User: What surface does this minibinder cover on its target, a polyketide cyclase/dehydrase from Actinomycetes?

Target: MTVPIDPAEFLVTIKPKHTMYQTTVLDADPDTVWAEIRNVLNLVKILFGDTVGNSHWVDGGSPELVPSRYEFTMLQNQGLVQQEVAGRNEVDRSLTYRTLAPVLCLYDYVATYRVFPVTNEPGRSFLEYRREFMVTDDAAPEIVQGLMAMMDNQISVVRDYFAPPQQ

Starting binder: SSDERKRFVMLILRQQLRRIRRQSRRLDELAREARSFSGDERREAEREIERLRRKLRRKARQYRGALADLEAGNSDGVIPAVQALIF

The two are predicted to dock like this:
Amino acid sequence: MTVPIDPAEFLVTIKPKHTMYQTTVLDADPDTVWAEIRNVLNLVKILFGDTVGNSHWVDGGSPELVPSRYEFTMLQNQGLVQQEVAGRNEVDRSLTYRTLAPVLCLYDYVATYRVFPVTNEPGRSFLEYRREFMVTDDAAPEIVQGLMAMMDNQISVVRDYFAPPQQ
Amino acid sequence: SSDERKRFVMLILRQQLRRIRRQSRRLDELAREARSFSGDERREAEREIERLRRKLRRKARQYRGALADLEAGNSDGVIPAVQALIF
Repeated sequence: MTVPIDPAEFLVTIKPKHTMYQTTVLDADPDTVWAEIRNVLNLVKILFGDTVGNSHWVDGGSPELVPSRYEFTMLQNQGLVQQEVAGRNEVDRSLTYRTLAPVLCLYDYVATYRVFPVTNEPGRSFLEYRREFMVTDDAAPEIVQGLMAMMDNQISVVRDYFAPPQQ
Repeated sequence: SSDERKRFVMLILRQQLRRIRRQSRRLDELAREARSFSGDERREAEREIERLRRKLRRKARQYRGALADLEAGNSDGVIPAVQALIF
């Protein structure tokens, strides 16, 4: 038995995708930056430090393989992040990762970061960080704004990590 | 600000608990539908439904605990953990 499809129901199932695009200049050359963050778990450590206590590759994954699955947990609440490196391009110095299981109100989350040279500044890099994701239909607009604000803060942590020591 | 991040984290944890309640009701509906299955199909469906119920109960306990910590003024671990969860 076939249930007729209501056109209004079809339109309701189409949901917007959210995007974020962040950039910063880093005070290190592209090869230095890429050497550290071509392994996505090194970036996790840079961003979150002691908050993340158990990052590791799973299912035969490794820092070199694509695709490659990894997990990390939060020390205090045993929350689990399950993700996959979906692409890495050593020529472009780019990496794409995605979330395998929904987290909080986020699903279909994909992120790409890429390290560019800065013309005539060989000791500096330009970091581009793009995120695309869906939110559940019960996420109020202020939740989306708060998620984006928390994501936006992350890029400044990377900038500070590569900043010269103050002396 | 620190207060704004706390309010946001409390808001999303409460929204997640509401979502868990809806998912639990959906599992109850599926359990009723599974009674029309027979033999091994029914047993497999019932096992999967109970596995999912256990996952939801664990997550709800975690989120209620995190809310209690925030209400008690102990936000040091919860806010950074939420930030890492949305990596």

Advisor: A largely hydrophobic one. The binder's third helix ends in a pocket lined by target Val40, Leu43, Val44, Leu47, Phe48, Phe72 and Tyr97. Its first helix lies along target Leu104, Asp138 and the helix carrying Ile143 and Met150. All structures and outcomes here are computed, not measured.

User: What does Gln15Arg/Leu85His/Phe87Ala do? Gln15 hydrogen-bonds to target Asp138, Leu85 touches target Met74, and the terminal Phe87 fills the pocket.

Advisor: Predicted affinity is much lower, with no reliable binding pose. Emptying the pocket is a likely cause, though the substitutions cannot be separated.

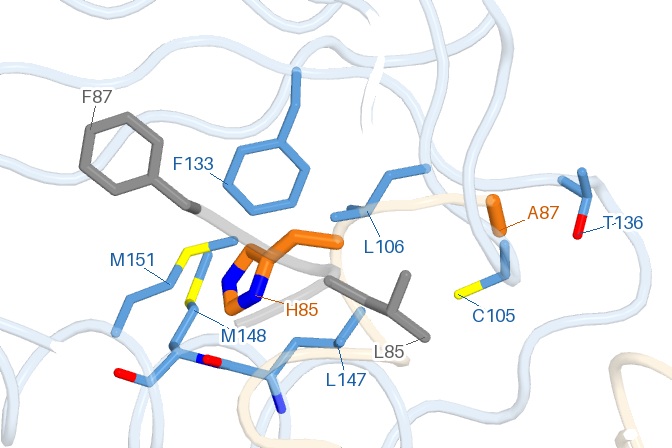
Phe87Ala and Leu85His overlaid on the earlier pose near target Leu106, Leu147 and Met151, with old side chains gray, new ones orange and target residues blue. In every panel, a dashed line is a polar contact in that particular model; the text follows the consensus of the predictions, so the two can differ.

User: And Tyr63Glu/Ile79Asn? Tyr63, in the second helix, grazes target Leu104, and Ile79, in the third, grazes target Met150.

Advisor: This design comes out far behind in the prediction and cannot be placed reliably. Such light contacts hardly explain that; these hydrophobic residues may support the binder's fold.

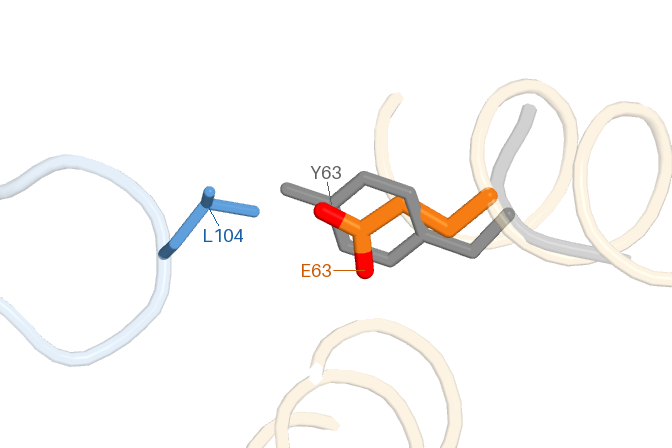
Tyr63Glu overlaid on the earlier pose beside target Leu104.

User: What about Gln15His/Gln16Met? These first-helix glutamines hydrogen-bond to target Asp138 and the target Leu104 backbone, respectively.

Advisor: Predicted affinity is higher, and this becomes the parent sequence. His15 rests against target Asp138 and Ile143, and Met16 against target Leu104 and Cys105. Nonpolar packing may suit this patch better than those hydrogen bonds, but neither substitution can be credited alone.

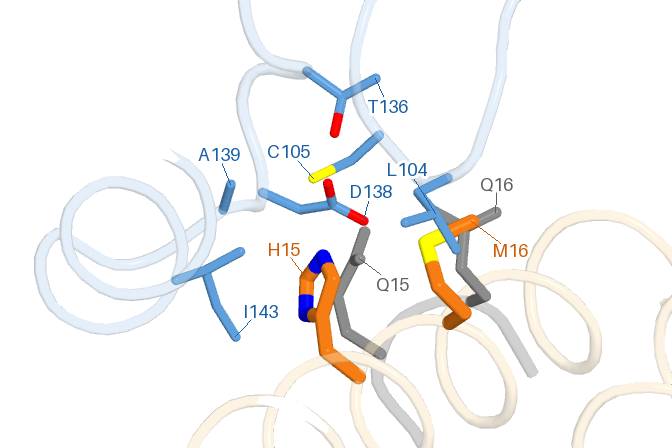
Gln15His and Gln16Met with target Leu104, Cys105, Asp138 and Ile143.

User: How does Ala81Ser fare? Ala81, in the third helix, touches target Met74.

Advisor: It is computed to be favorable and joins the parent sequence. Ser81 still touches Met74, and binder Gln23 reaches target Phe10. A hydroxyl may suit the nearby polar residues, though the contacts give no clear explanation.

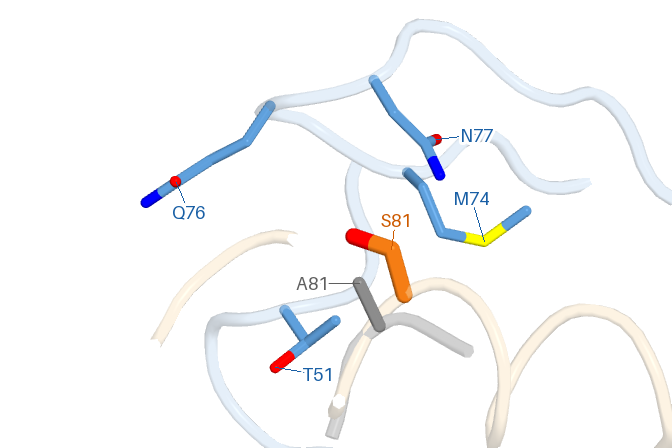
Ala81Ser with target Thr51, Met74, Gln76 and Asn77.

User: And His15Tyr/Ile86Trp/Phe87Leu? His15 touches target Asp138 and Ile143, Ile86 meets target Leu106, Leu147 and Met151, and Phe87 occupies the pocket.

Advisor: The prediction puts this far behind the parent sequence, without a dependable pose. Tryptophan may crowd its site while leucine underfills the pocket.

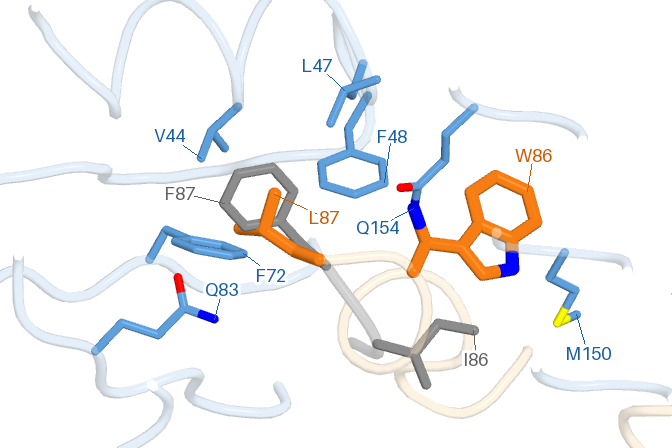
Phe87Leu and Ile86Trp with target Val44, Phe48, Phe72 and Met150.

User: What happens with Arg51Lys/Phe87Met? Arg51, in the second helix, has no lasting target contact, while Phe87 sits in the pocket.

Advisor: Predicted affinity is much lower. Lys51 stays clear of the target, and Met87 enters the pocket but misses target Val40. A flexible chain probably fills it less well than a ring, though some first-helix contacts also disappear.

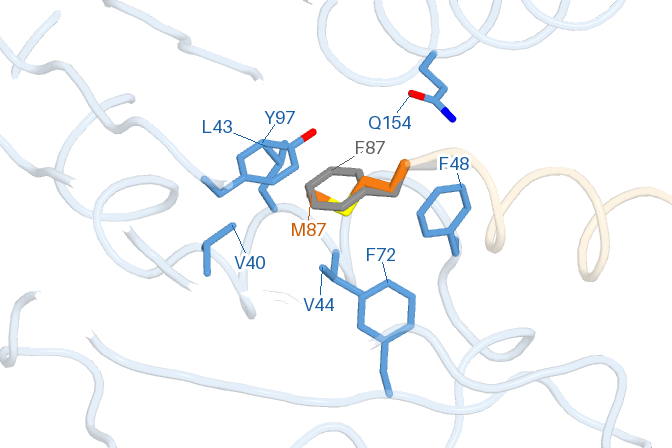
Phe87Met with target Val40, Val44, Phe48 and Tyr97.

User: And Phe8Lys/Arg19Glu/Phe87Met? Besides the pocket residue, this replaces Phe8, against target Gly146, and Arg19, hydrogen-bonded to target Tyr107.

Advisor: The combination is computed to be very unfavorable, and its pose is uncertain. It may compound poorer pocket filling with a charge beside a nonpolar surface and an acid near target Asp138.

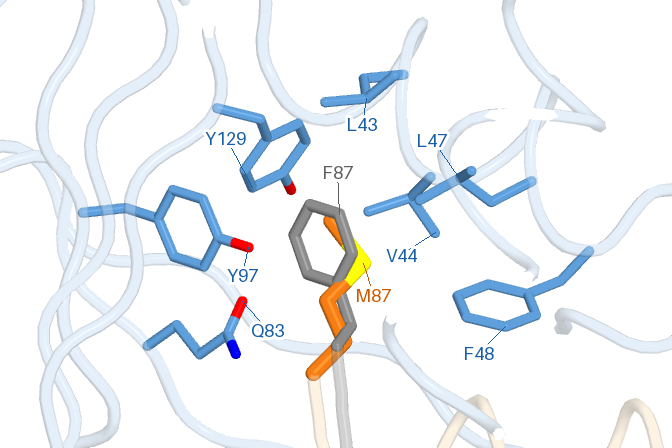
Phe87Met with target Leu43, Leu47, Phe48 and Tyr97.

User: How about Leu85Lys/Phe87Val? Leu85 lies against target Met74, next to the pocket holding Phe87.

Advisor: It falls far behind in the prediction, with no trustworthy placement. Valine is probably too small, and lysine may bring charge into a greasy patch.

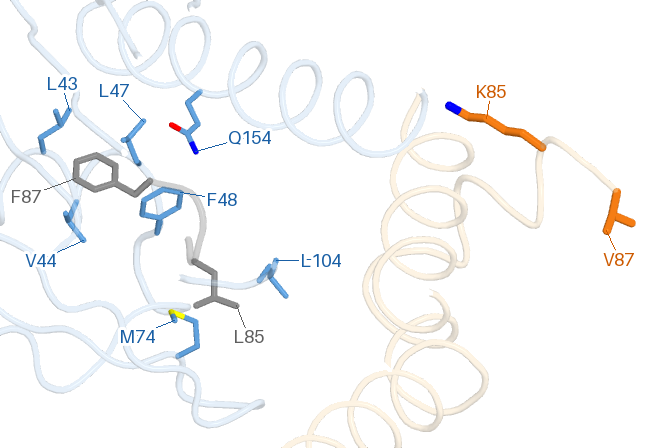
Phe87Val and Leu85Lys overlaid on the earlier pose near target Phe48, Met74 and Leu104.

User: What of Leu11Ala/His15Gln/Glu48Phe? Binder Leu11 and His15 both touch target Ile143, and Glu48, in the second helix, has no regular partner.

Advisor: Predicted affinity is far lower. Ala11 only brushes Ile143, Gln15 hydrogen-bonds to the target Asp138 backbone, and the new phenylalanine finds no stable contact. Uncovering Ile143 plausibly contributes.

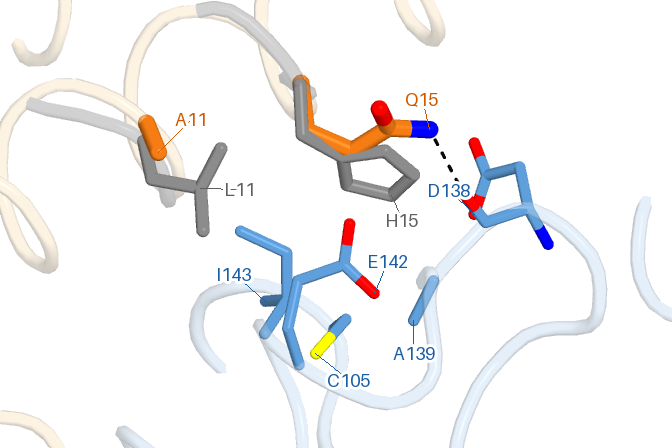
His15Gln and Leu11Ala with target Asp138, Glu142 and Ile143.

User: And Glu48Phe alone, replacing that unpartnered glutamate?

Advisor: It comes out behind in the prediction. The ring reaches target Val3, but the binder loses contact with target Pro7 and Phe10, which may outweigh the gain.

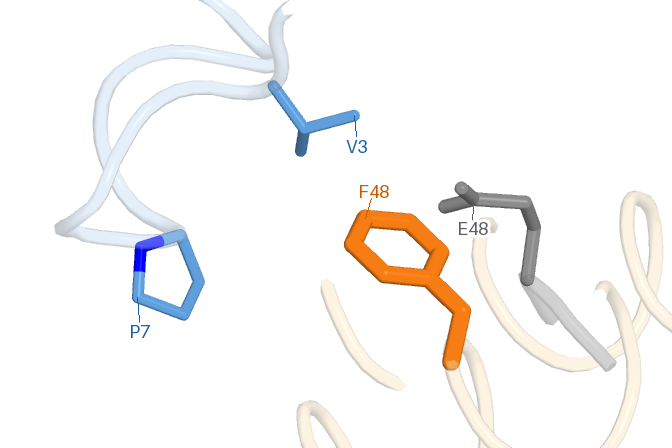
Glu48Phe with target Val3 and Pro7.

User: What does Gly77Ala do? Gly77, in the third helix, skims target Gln76.

Advisor: Predicted affinity is about unchanged, and the parent sequence stays. The methyl group meets Gln76, while binder Gln62 loses its hydrogen bond to the target Asn77 backbone, perhaps an even trade.

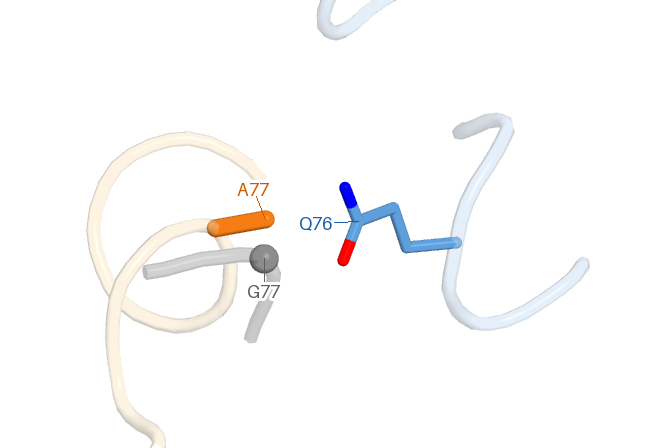
Gly77Ala beside target Gln76.

User: And Phe37Lys/Gln83Ala? Phe37 sits in a loop without lasting target contact; binder Gln83 touches target Met150 and hydrogen-bonds through its backbone to target Gln154.

Advisor: The prediction is roughly level, so neither is kept. Lys37 remains off the interface. Ala83 gives up Met150 but retains the backbone bond, suggesting the glutamine side chain is dispensable.

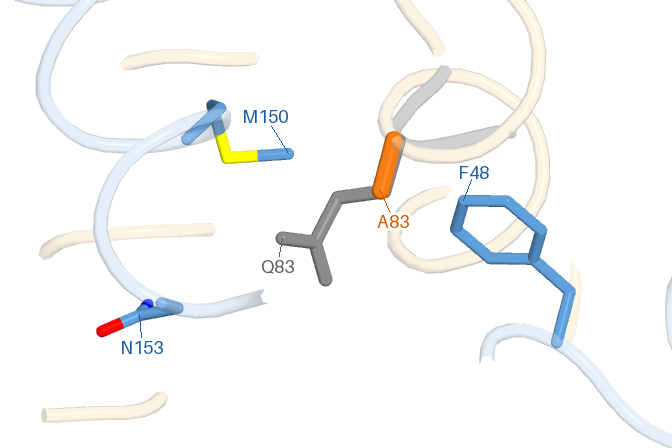
Gln83Ala with target Phe48, Met150 and Asn153.

User: What about Phe87Asp, changing only the pocket residue?

Advisor: It is computed to be strongly unfavorable, and no convincing pose emerges. This isolates position 87, where a short, charged side chain presumably cannot replace a ring buried among hydrophobic residues.

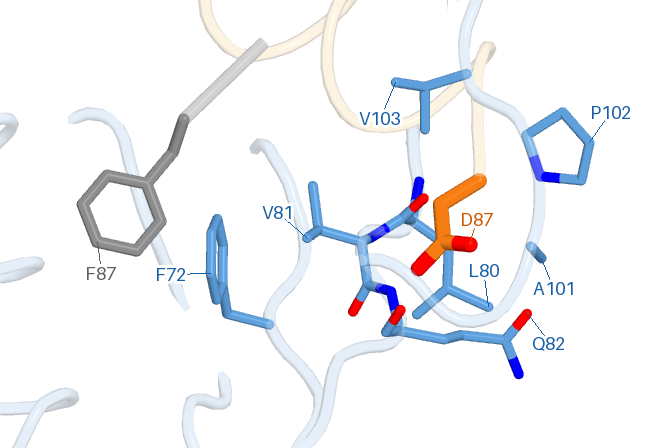
Phe87Asp overlaid on the earlier pose near target Phe72, Val81 and Val103.

User: And Arg5Gln/Met16Ala/Leu27Ser, along the first helix? Arg5 grazes target Asn153, Met16 covers target Leu104 and Cys105, and Leu27 touches target Phe10.

Advisor: Predicted affinity is lower. Gln5 and Ser27 lose their partners, and Ala16 keeps only Leu104. Reduced hydrophobic coverage is a reasonable explanation.

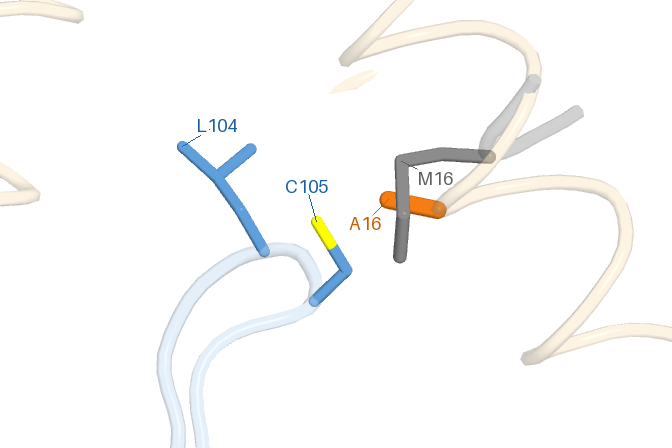
Met16Ala with target Leu104 and Cys105.

User: How does Arg19Asp/Leu27Met fare? Arg19 hydrogen-bonds to target Tyr107, and Leu27 rests on target Phe10.

Advisor: It comes out far behind in the prediction. Neither new residue holds a contact, and the binder shifts, moving His15 from target Asp138 toward target Leu104. Repulsion between Asp19 and Asp138 may contribute.

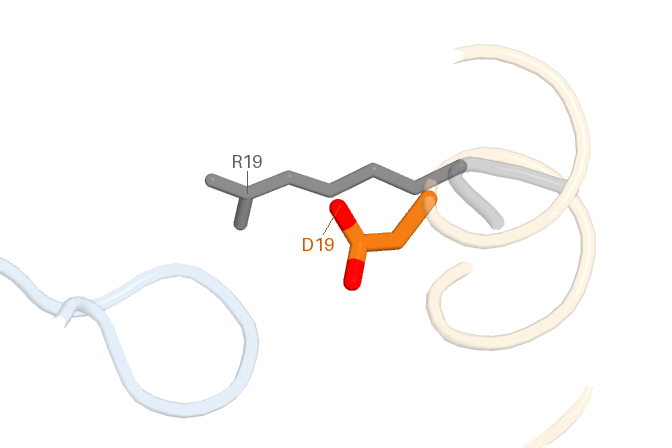
Arg19Asp with the old binder overlaid on the new pose and no target residue near enough to draw.

User: And Ile12Leu/Glu48Phe/Gln83Ala? Ile12, in the first helix, touches target Leu104, Ile143 and Leu147, Glu48 is unpartnered, and binder Gln83 meets target Met150 and Gln154.

Advisor: Predicted affinity is higher, making this the parent sequence. Leu12 keeps only Ile143, binder Phe48 reaches target Val3, Ala83 retains its backbone bond, and binder Arg26 gains target Leu11. Glu48Phe alone is computed to be unfavorable, so context may matter, but the contacts do not single out a cause.

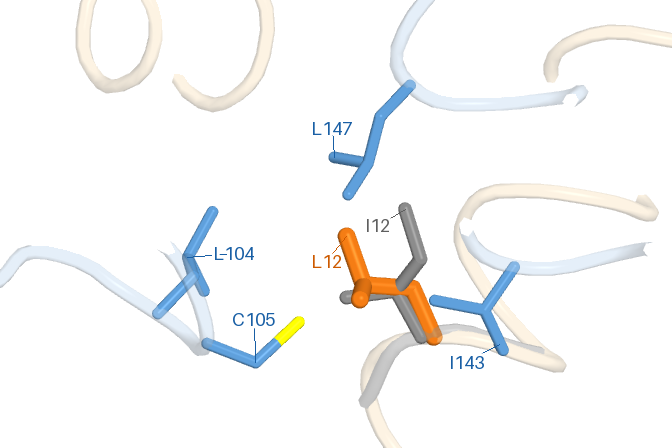
Ile12Leu with target Leu104, Cys105, Ile143 and Leu147.

User: Which design is best overall?

Advisor: That one, carrying Ile12Leu/Gln15His/Gln16Met/Glu48Phe/Ala81Ser/Gln83Ala. It comes out far ahead of the start in the prediction, with a confidently modelled interface.

Final binder: SSDERKRFVMLLLRHMLRRIRRQSRRLDELAREARSFSGDERREAERFIERLRRKLRRKARQYRGALADLEAGNSDGVIPSVAALIF

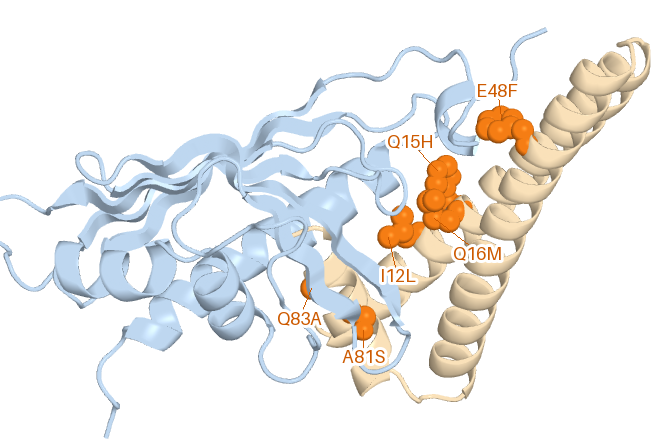
The final complex, with the target pale blue, the binder pale orange and side chains that differ from the start as orange spheres.

User: What does this target want from a binder?

Advisor: The predictions favor Phe87 in the hydrophobic pocket, its backbone hydrogen-bonded to target Tyr109, with nonpolar Leu85 and Ile86 alongside. Every design replacing Phe87 falls far behind, though only aspartate is tried alone. Serine is favored at binder position 81, where it hydrogen-bonds to target Asn77 in the final model, and alanine suffices at 83.

On the first helix, they favor binder Phe8, Leu11, Leu12, His15 and Met16 covering the surface around target Ile143 and Leu104, with Arg19 and Arg22 forming salt bridges to target Asp138. Mostly from combined substitutions, they argue against an acid at binder position 19, shrinking those hydrophobic side chains, or making binder Tyr63 and Ile79 more polar.